# Reshaping a Nanobody Interface on a Helical Target

## The starting design and how it sits

The target is the protein annotated as Predicted ORF, and the sequence shown may be only one domain of it.

Target sequence: MARYMREDLRNDLKGINEVAKERGKVTYLEAQGRNGYTGLDEYSSITNRCIRTIKCGTPKECLHAALEWAI

The binder is a nanobody, a single antibody domain that reaches its target mainly through three loops, CDR1 to CDR3. Residues are numbered sequentially along each chain.

Starting nanobody: QVQLQESGGGLVQPGGSLRLSCAASGSSISNYLMGWYRQAPGKQREQVATILSSGTSAYADSVKGRFTISRDNAKNTVYLQMNSLKPEDTAVYYCNARLLGGRGSGGGSWGQGTQVTVSS

The contacts and the affinity changes described here all come from computer-predicted complexes judged at their interface; nothing was measured in a laboratory.

In the starting model, the nanobody lay across helices of the target. CDR2 supplied most of the contact: T50, L52, T56 and A58 packed along a surface containing the target's L63, L67, E68 and I71. Beside them, framework residue Q47 packed on the target's I71, and framework K64 formed a salt bridge with its E68. CDR3 reached a second helix, where R98 packed on the target's V19 and paired with its E22. The surface is therefore mixed, with greasy leucines, isoleucine and valine set among charged residues.

Each variant below was compared with the parent sequence, meaning the best design so far.

## T56E

The first variant carried one CDR2 mutation, T56E. Its predicted affinity was essentially unchanged, so the parent sequence stayed as it was. T56 had packed on the target's L63 and L67. E56 kept both contacts and added packing and a hydrogen bond to H64, while the binder's Q47 gained a hydrogen bond to the target's R23. The contacts do not explain why these additions brought no predicted gain.

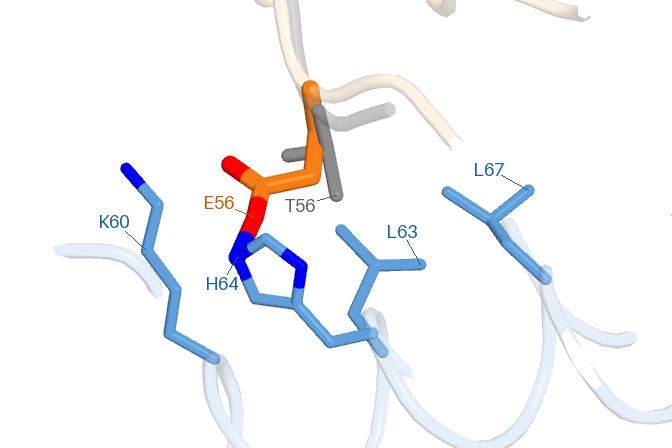
T56E in CDR2, with the old side chain gray, the new one orange and the target's K60, L63, H64 and L67 blue. Throughout, dashed lines are the polar contacts of just the one model drawn; the text follows the consensus of the predictions, so the two can differ.

## L52R and G104A

This variant joined L52R in CDR2 to G104A in CDR3. Predicted affinity was lower, and the parent sequence was kept. L52 had packed on the target's L63 and L67, whereas G104 had no steady contact. The variant's model was too uncertain to show new contacts. A likely reason is that arginine's charge suits that leucine pair poorly, though the two mutations were not tested separately.

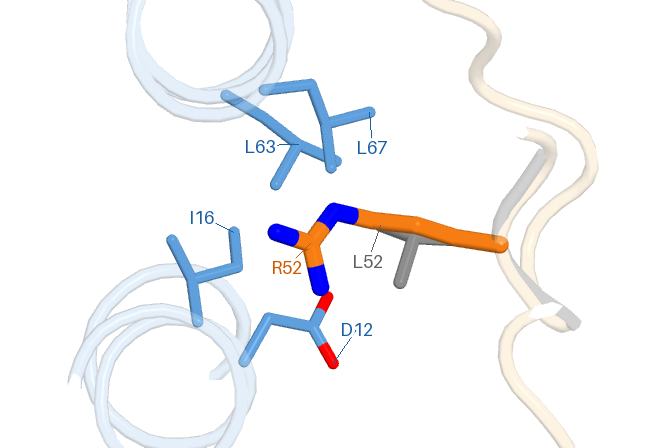
L52R laid onto the earlier design's pose, near the target's D12, I16, L63 and L67.

## S54D and S57T

Two CDR2 mutations, S54D and S57T, left predicted affinity about the same, and neither was carried forward. In the parent sequence, S54 lay at the edge of contact with the target's L63, and S57 only grazed H64 and L67. No reliable placement was available for the new side chains, so the contacts cannot say whether the mutations were both neutral or offset each other.

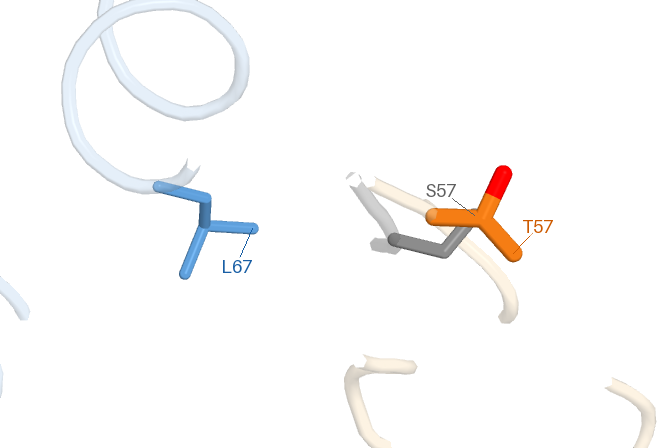
S57T in CDR2, near the target's L67.

## T50I, Y59M and R98H

This variant combined T50I and Y59M in CDR2 with R98H in CDR3. Predicted affinity was higher, and the variant became the new parent sequence. I50 still packed on the target's L67 but no longer on I71, and M59 touched I71 as lightly as Y59 had. H98 exchanged the salt bridge with E22 for a hydrogen bond, kept V19 and added packing on E18. Elsewhere, the binder's L33, in CDR1, now packed on the target's G15, I16 and V19. That extra nonpolar contact may account for the gain, but the three mutations cannot be credited individually.

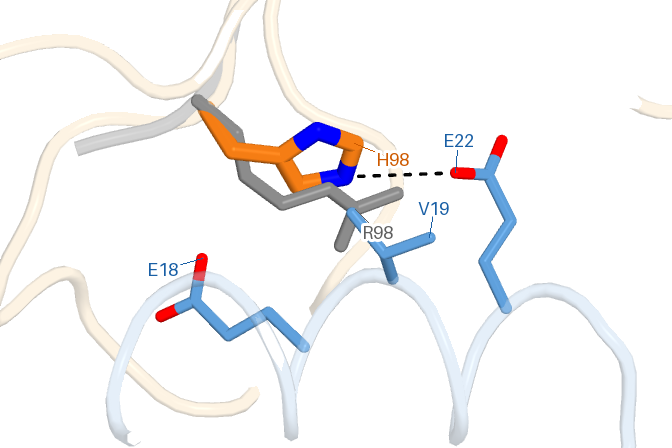
R98H, with the old binder laid onto the new pose, near the target's E18, V19 and E22.

## L52R and L99Q

L52R was tried again, now in the new parent sequence and alongside L99Q in CDR3. Predicted affinity was much lower, and the parent sequence stood. L52 now packed on the target's D12 as well as L63 and L67; L99 had no steady contact. The variant's side chains could not be placed with confidence. Arginine could in principle have paired with D12, yet the loss is consistent with a charged side chain being a poor replacement for leucine between L63 and L67.

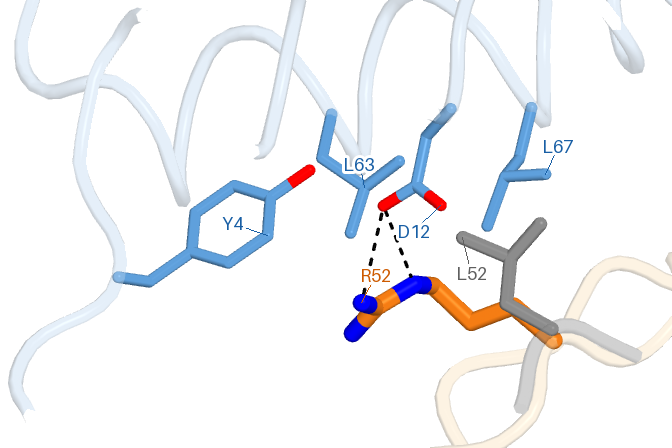
L52R in CDR2, near the target's Y4, D12, L63 and L67.

## L33Y, A58R and R103L

Three mutations came together here: L33Y in CDR1, A58R in CDR2 and R103L in CDR3. Predicted affinity was much lower, so none was kept. L33 had packed on the target's G15, I16 and V19, and A58 on L67 and I71, while R103 had made no steady contact. The new model was not clear enough to read. Larger side chains at two packed positions may have been hard to accommodate, but the drop cannot be assigned to any one mutation.

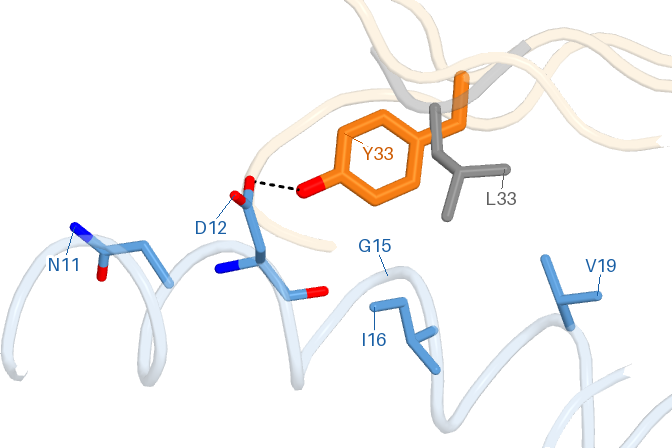
L33Y in CDR1, near the target's N11, D12, G15, I16 and V19.

## S54D and T56Y

This variant paired S54D with T56Y, both in CDR2. Predicted affinity was much higher, and both mutations entered the parent sequence. S54 had made no steady contact; D54 formed a salt bridge with the target's K60 and a hydrogen bond with H64. T56 had packed on L63 and L67, while Y56 packed on H64, L67 and E68 and hydrogen-bonded to E68.

The surroundings changed too. The binder's L33 gained L67 but lost G15, L100 packed on D12, and the backbone of G101 hydrogen-bonded to D12. L52 lost its contact with D12, and K64 its salt bridge with E68. Aspartate's charge complements K60, and tyrosine offers both an aromatic ring and a polar group, so each mutation plausibly helped, in shares this variant could not reveal.

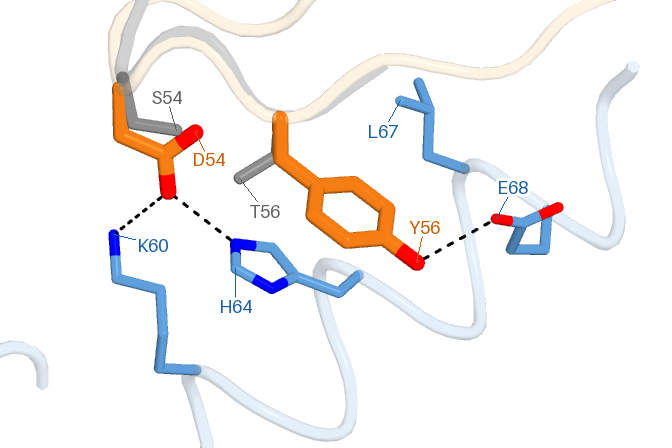
T56Y and S54D, with the old binder laid onto the new pose, near the target's K60, H64, L67 and E68.

## Y56T, S57A and H98R

Here Y56T and S57A in CDR2 were combined with H98R in CDR3. Predicted affinity was much lower, and the parent sequence was retained. T56 kept packing on the target's H64 and L67 but lost E68, including the hydrogen bond. A57 made only slight contact, as S57 had. R98 regained a salt bridge with E22 and still packed on V19, yet L33 lost both V19 and L67. The restored charge pair evidently did not make up for the other changes in the prediction.

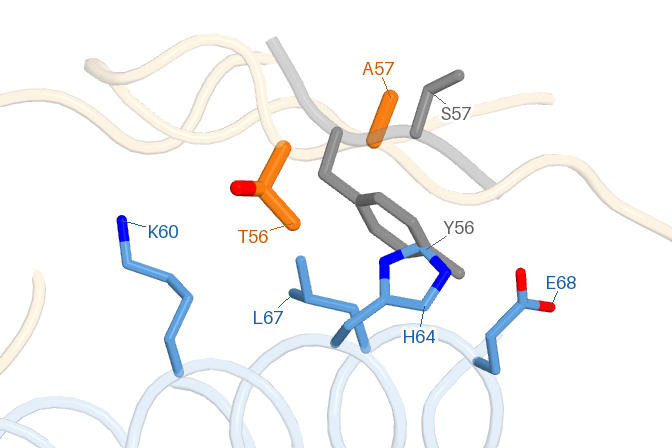
Y56T and S57A in CDR2, near the target's K60, H64, L67 and E68.

## L100E and G101R

Two neighboring CDR3 mutations, L100E and G101R, gave lower predicted affinity and were not carried forward. L100 had packed on the target's D12 and G15; E100 had no steady contact. R101 replaced the backbone hydrogen bond to D12 with a salt bridge to the same residue. The binder's L33 also lost L67, and Q47 lost I71 and its hydrogen bond to R23. Placing a negative glutamate near the negative D12 may have been unfavorable, even with arginine beside it.

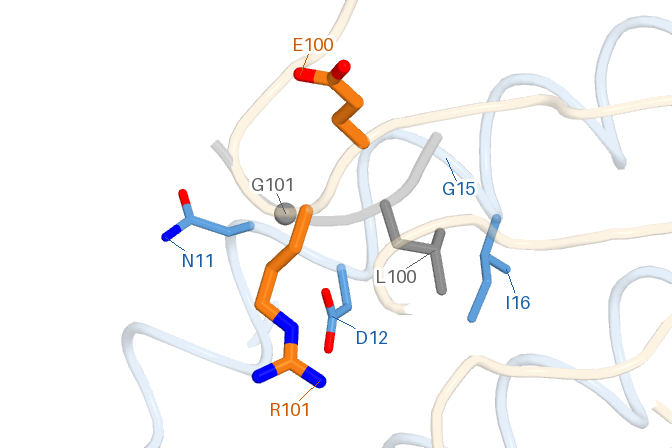
L100E and G101R in CDR3, near the target's N11, D12, G15 and I16.

## L33M, D54N and L100I

This variant changed one residue in each CDR: L33M, D54N and L100I. Predicted affinity was much lower, leaving the parent sequence in place. M33 packed on the target's G15, I16 and V19 but not on L67. N54 lost both the salt bridge with K60 and the hydrogen bond to H64, as expected in part for a side chain without charge. I100 only brushed N11 and D12, and the G101 backbone hydrogen bond disappeared. With three mutations, their separate costs remain unknown.

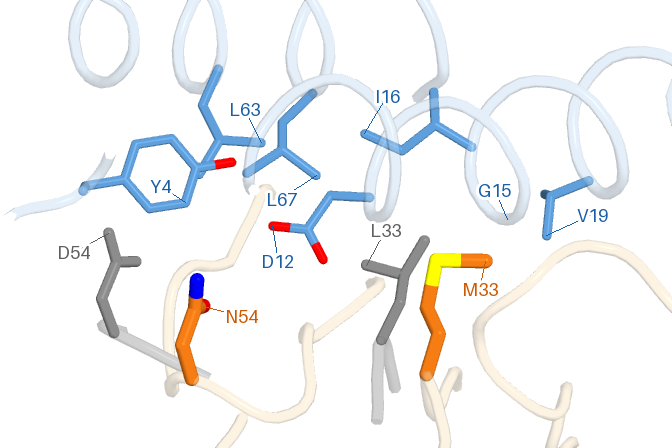
L33M and D54N, near the target's Y4, D12, G15, I16, V19, L63 and L67.

## L33Y, L100I and G101R

L33Y in CDR1 was combined with L100I and G101R in CDR3. Predicted affinity was much lower, and the parent sequence did not change. Y33 packed on the target's D12 and I16 instead of V19 and L67. I100 made only glancing contact with N11 and D12, while R101 formed a salt bridge with D8 in place of the backbone hydrogen bond to D12. H98 also lost V19. One new charge pair may have been too little to offset the lost nonpolar packing.

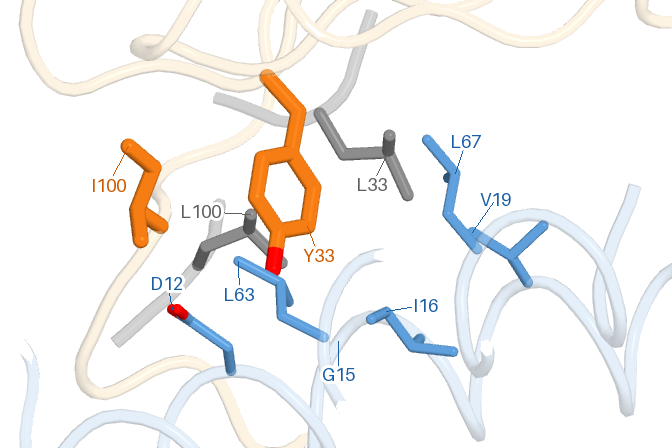
L33Y and L100I, near the target's D12, G15, I16, V19, L63 and L67.

## G106R

The single CDR3 mutation G106R produced no meaningful change in predicted affinity, and the parent sequence kept its glycine. G106 had only skimmed the target's E18, and R106 did the same. Despite the opposite charges, no salt bridge appeared in the model, which fits the neutral result.

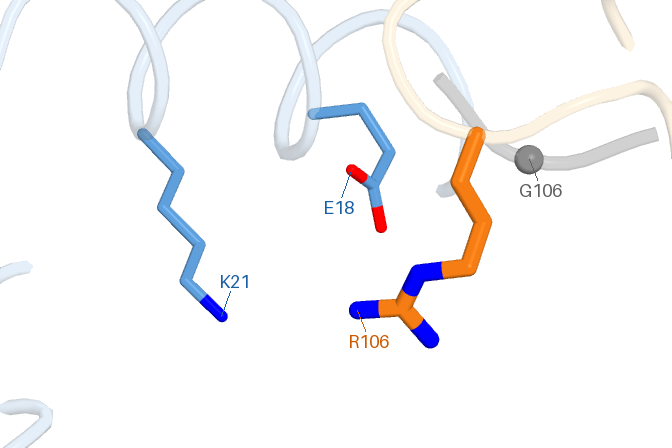
G106R in CDR3, near the target's E18 and K21.

## Y56T

This variant reversed a single CDR2 residue, Y56T. Predicted affinity was much lower, so Y56 stayed. T56 packed on the target's L63 and L67 and hydrogen-bonded to K60, but the contacts with H64 and E68 were gone. K64 regained its salt bridge with E68, while L33 lost L67, D54 lost its hydrogen bond to H64 and L100 lost G15. Because this was the only mutation, the predicted drop can be assigned to losing tyrosine, whose larger aromatic side chain probably supports this region better than threonine.

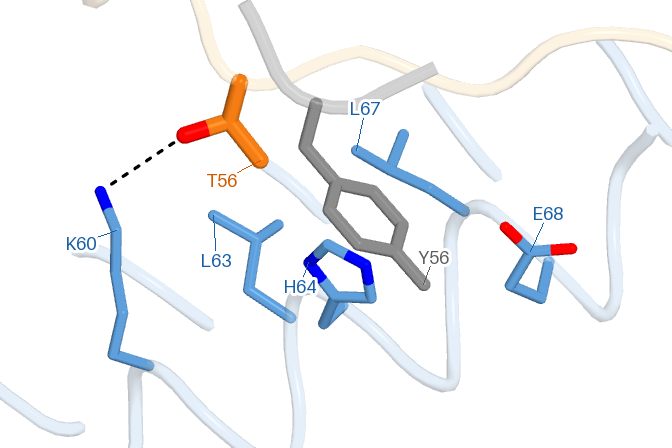
Y56T in CDR2, near the target's K60, L63, H64, L67 and E68.

## L100Y, G102D and G106D

Three CDR3 mutations, L100Y, G102D and G106D, were made together. Predicted affinity was much lower, and all three were set aside. Y100 kept the target's D12 but lost G15. D102 stayed near K14 without a firm contact, and D106 lost the slight touch on E18. L33 also lost V19 and L67. Added negative charge near D12 and E18 may have contributed, though the mutations cannot be separated.

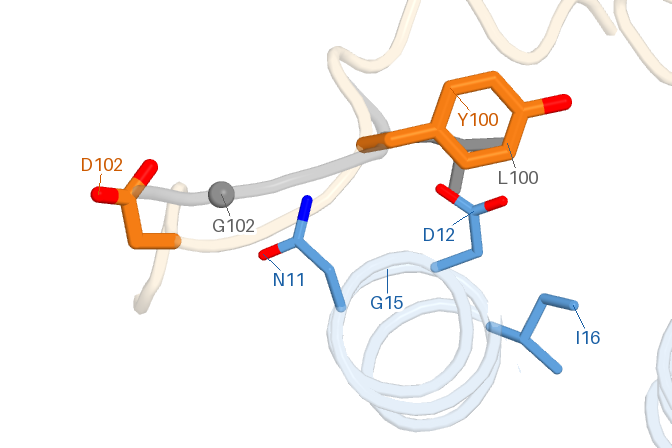
L100Y and G102D in CDR3, near the target's N11, D12, G15 and I16.

## M59I, H98N and L100N

M59I in CDR2 was joined by H98N and L100N in CDR3. Predicted affinity was much lower, and the parent sequence was kept. I59 touched the target's I71 as lightly as M59 had. N98 lost both V19 and the hydrogen bond to E22, and N100 was left with a faint contact to D12. The whole binding pose also shifted. Replacing leucine with polar asparagine probably weakened the packing, but the shift blurs any residue-by-residue account.

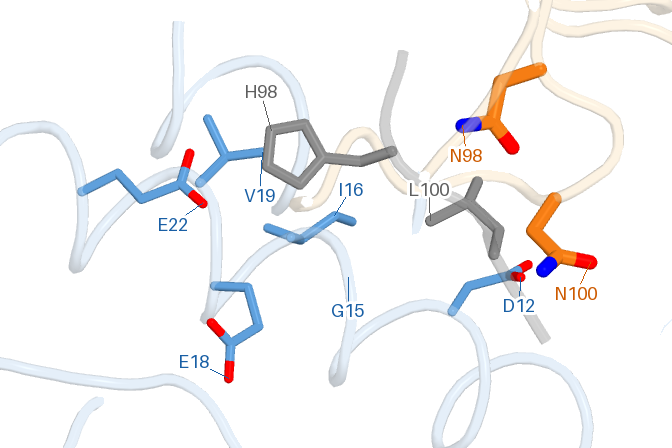
L100N and H98N in CDR3, near the target's D12, G15, I16, E18, V19 and E22.

## G102P

The single CDR3 mutation G102P gave higher predicted affinity and was carried into the parent sequence. G102 had only skirted the target's N11 and K14, whereas P102 packed on N11. Q47 lost its hydrogen bond to R23. Proline has a side chain that glycine lacks, and this added surface is a plausible source of the gain.

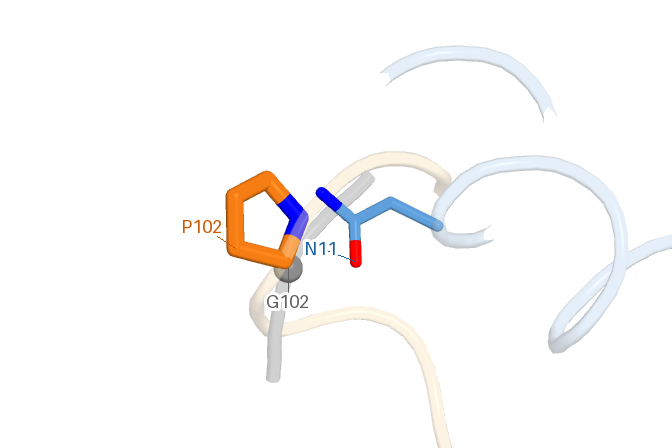
G102P in CDR3, near the target's N11.

## L52V and H98W

L52V in CDR2 and H98W in CDR3 were tested together. Predicted affinity was much lower, and neither was adopted. V52 kept the target's L67 but lost L63, in keeping with its smaller side chain. W98 still packed on E18 and V19 but lost the hydrogen bond to E22. A58 also lost L67, and L100 lost G15. The relative cost of the two mutations is unresolved.

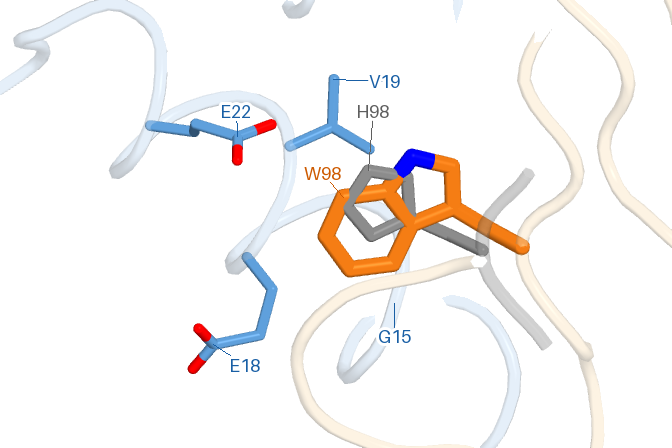
H98W in CDR3, near the target's G15, E18, V19 and E22.

## I50M

The last variant, I50M in CDR2, had nearly the same predicted affinity as the parent sequence, which kept I50. M50 preserved packing on the target's L67, A70 and I71 and added V19. Both side chains are nonpolar and flexible enough in use here to cover the same patch, but the contacts do not show why the extra one brought no gain.

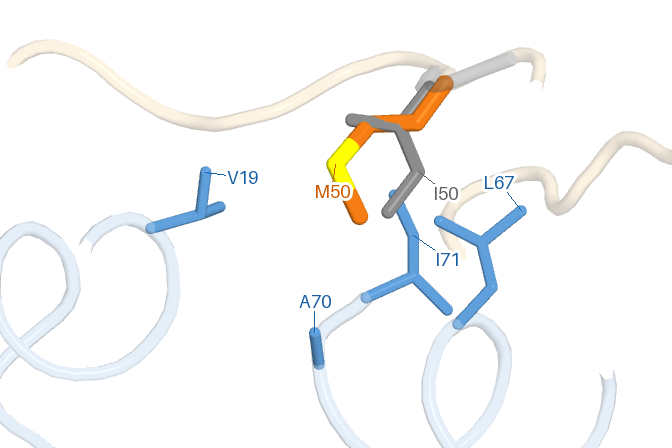
I50M in CDR2, near the target's V19, L67, A70 and I71.

## The final design

The best design overall was the parent sequence established by G102P. It differed from the start by T50I, S54D, T56Y, Y59M, R98H and G102P, and its predicted affinity was much higher.

Final nanobody: QVQLQESGGGLVQPGGSLRLSCAASGSSISNYLMGWYRQAPGKQREQVAIILSDGYSAMADSVKGRFTISRDNAKNTVYLQMNSLKPEDTAVYYCNAHLLGPRGSGGGSWGQGTQVTVSS

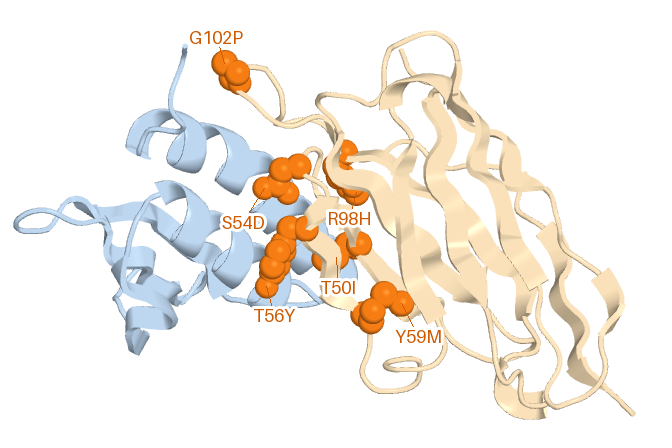
The whole final complex, with the target pale blue, the binder pale orange and the side chains that differ from the start shown as orange spheres.

## What this target wants from a binder

The clearest lesson concerns position 56. The predictions favor tyrosine there, against the target's H64, L67 and E68; returning it alone to threonine was costly. Position 54 appears to suit aspartate, which can pair with K60, but its benefit was seen only alongside Y56, and S54D with S57T had earlier been neutral.

Nonpolar side chains seem best at 33, 50 and 52, facing a surface that includes I16, V19, L63, L67 and I71. Isoleucine and methionine were interchangeable at 50. Leucine was the best choice tried at 33 and 52, although every alternative there arrived with other mutations. Small A58 also fits the L67 side, with the same caution about its one replacement.

In CDR3, the predictions favor H98 beside E18, V19 and E22, L100 on D12 and G15, and a glycine at 101 whose backbone meets D12. These preferences also rest on combined mutations. Proline at 102, tested alone, is better supported. Position 106 tolerated arginine without benefit.

What to avoid, then, is arginine at 52, polar or acidic replacements for L100, and the assumption that a new salt bridge will repay lost packing. On this surface, the predictions favor nonpolar contact first, with charge placed where it has a clear partner, as D54 has in K60.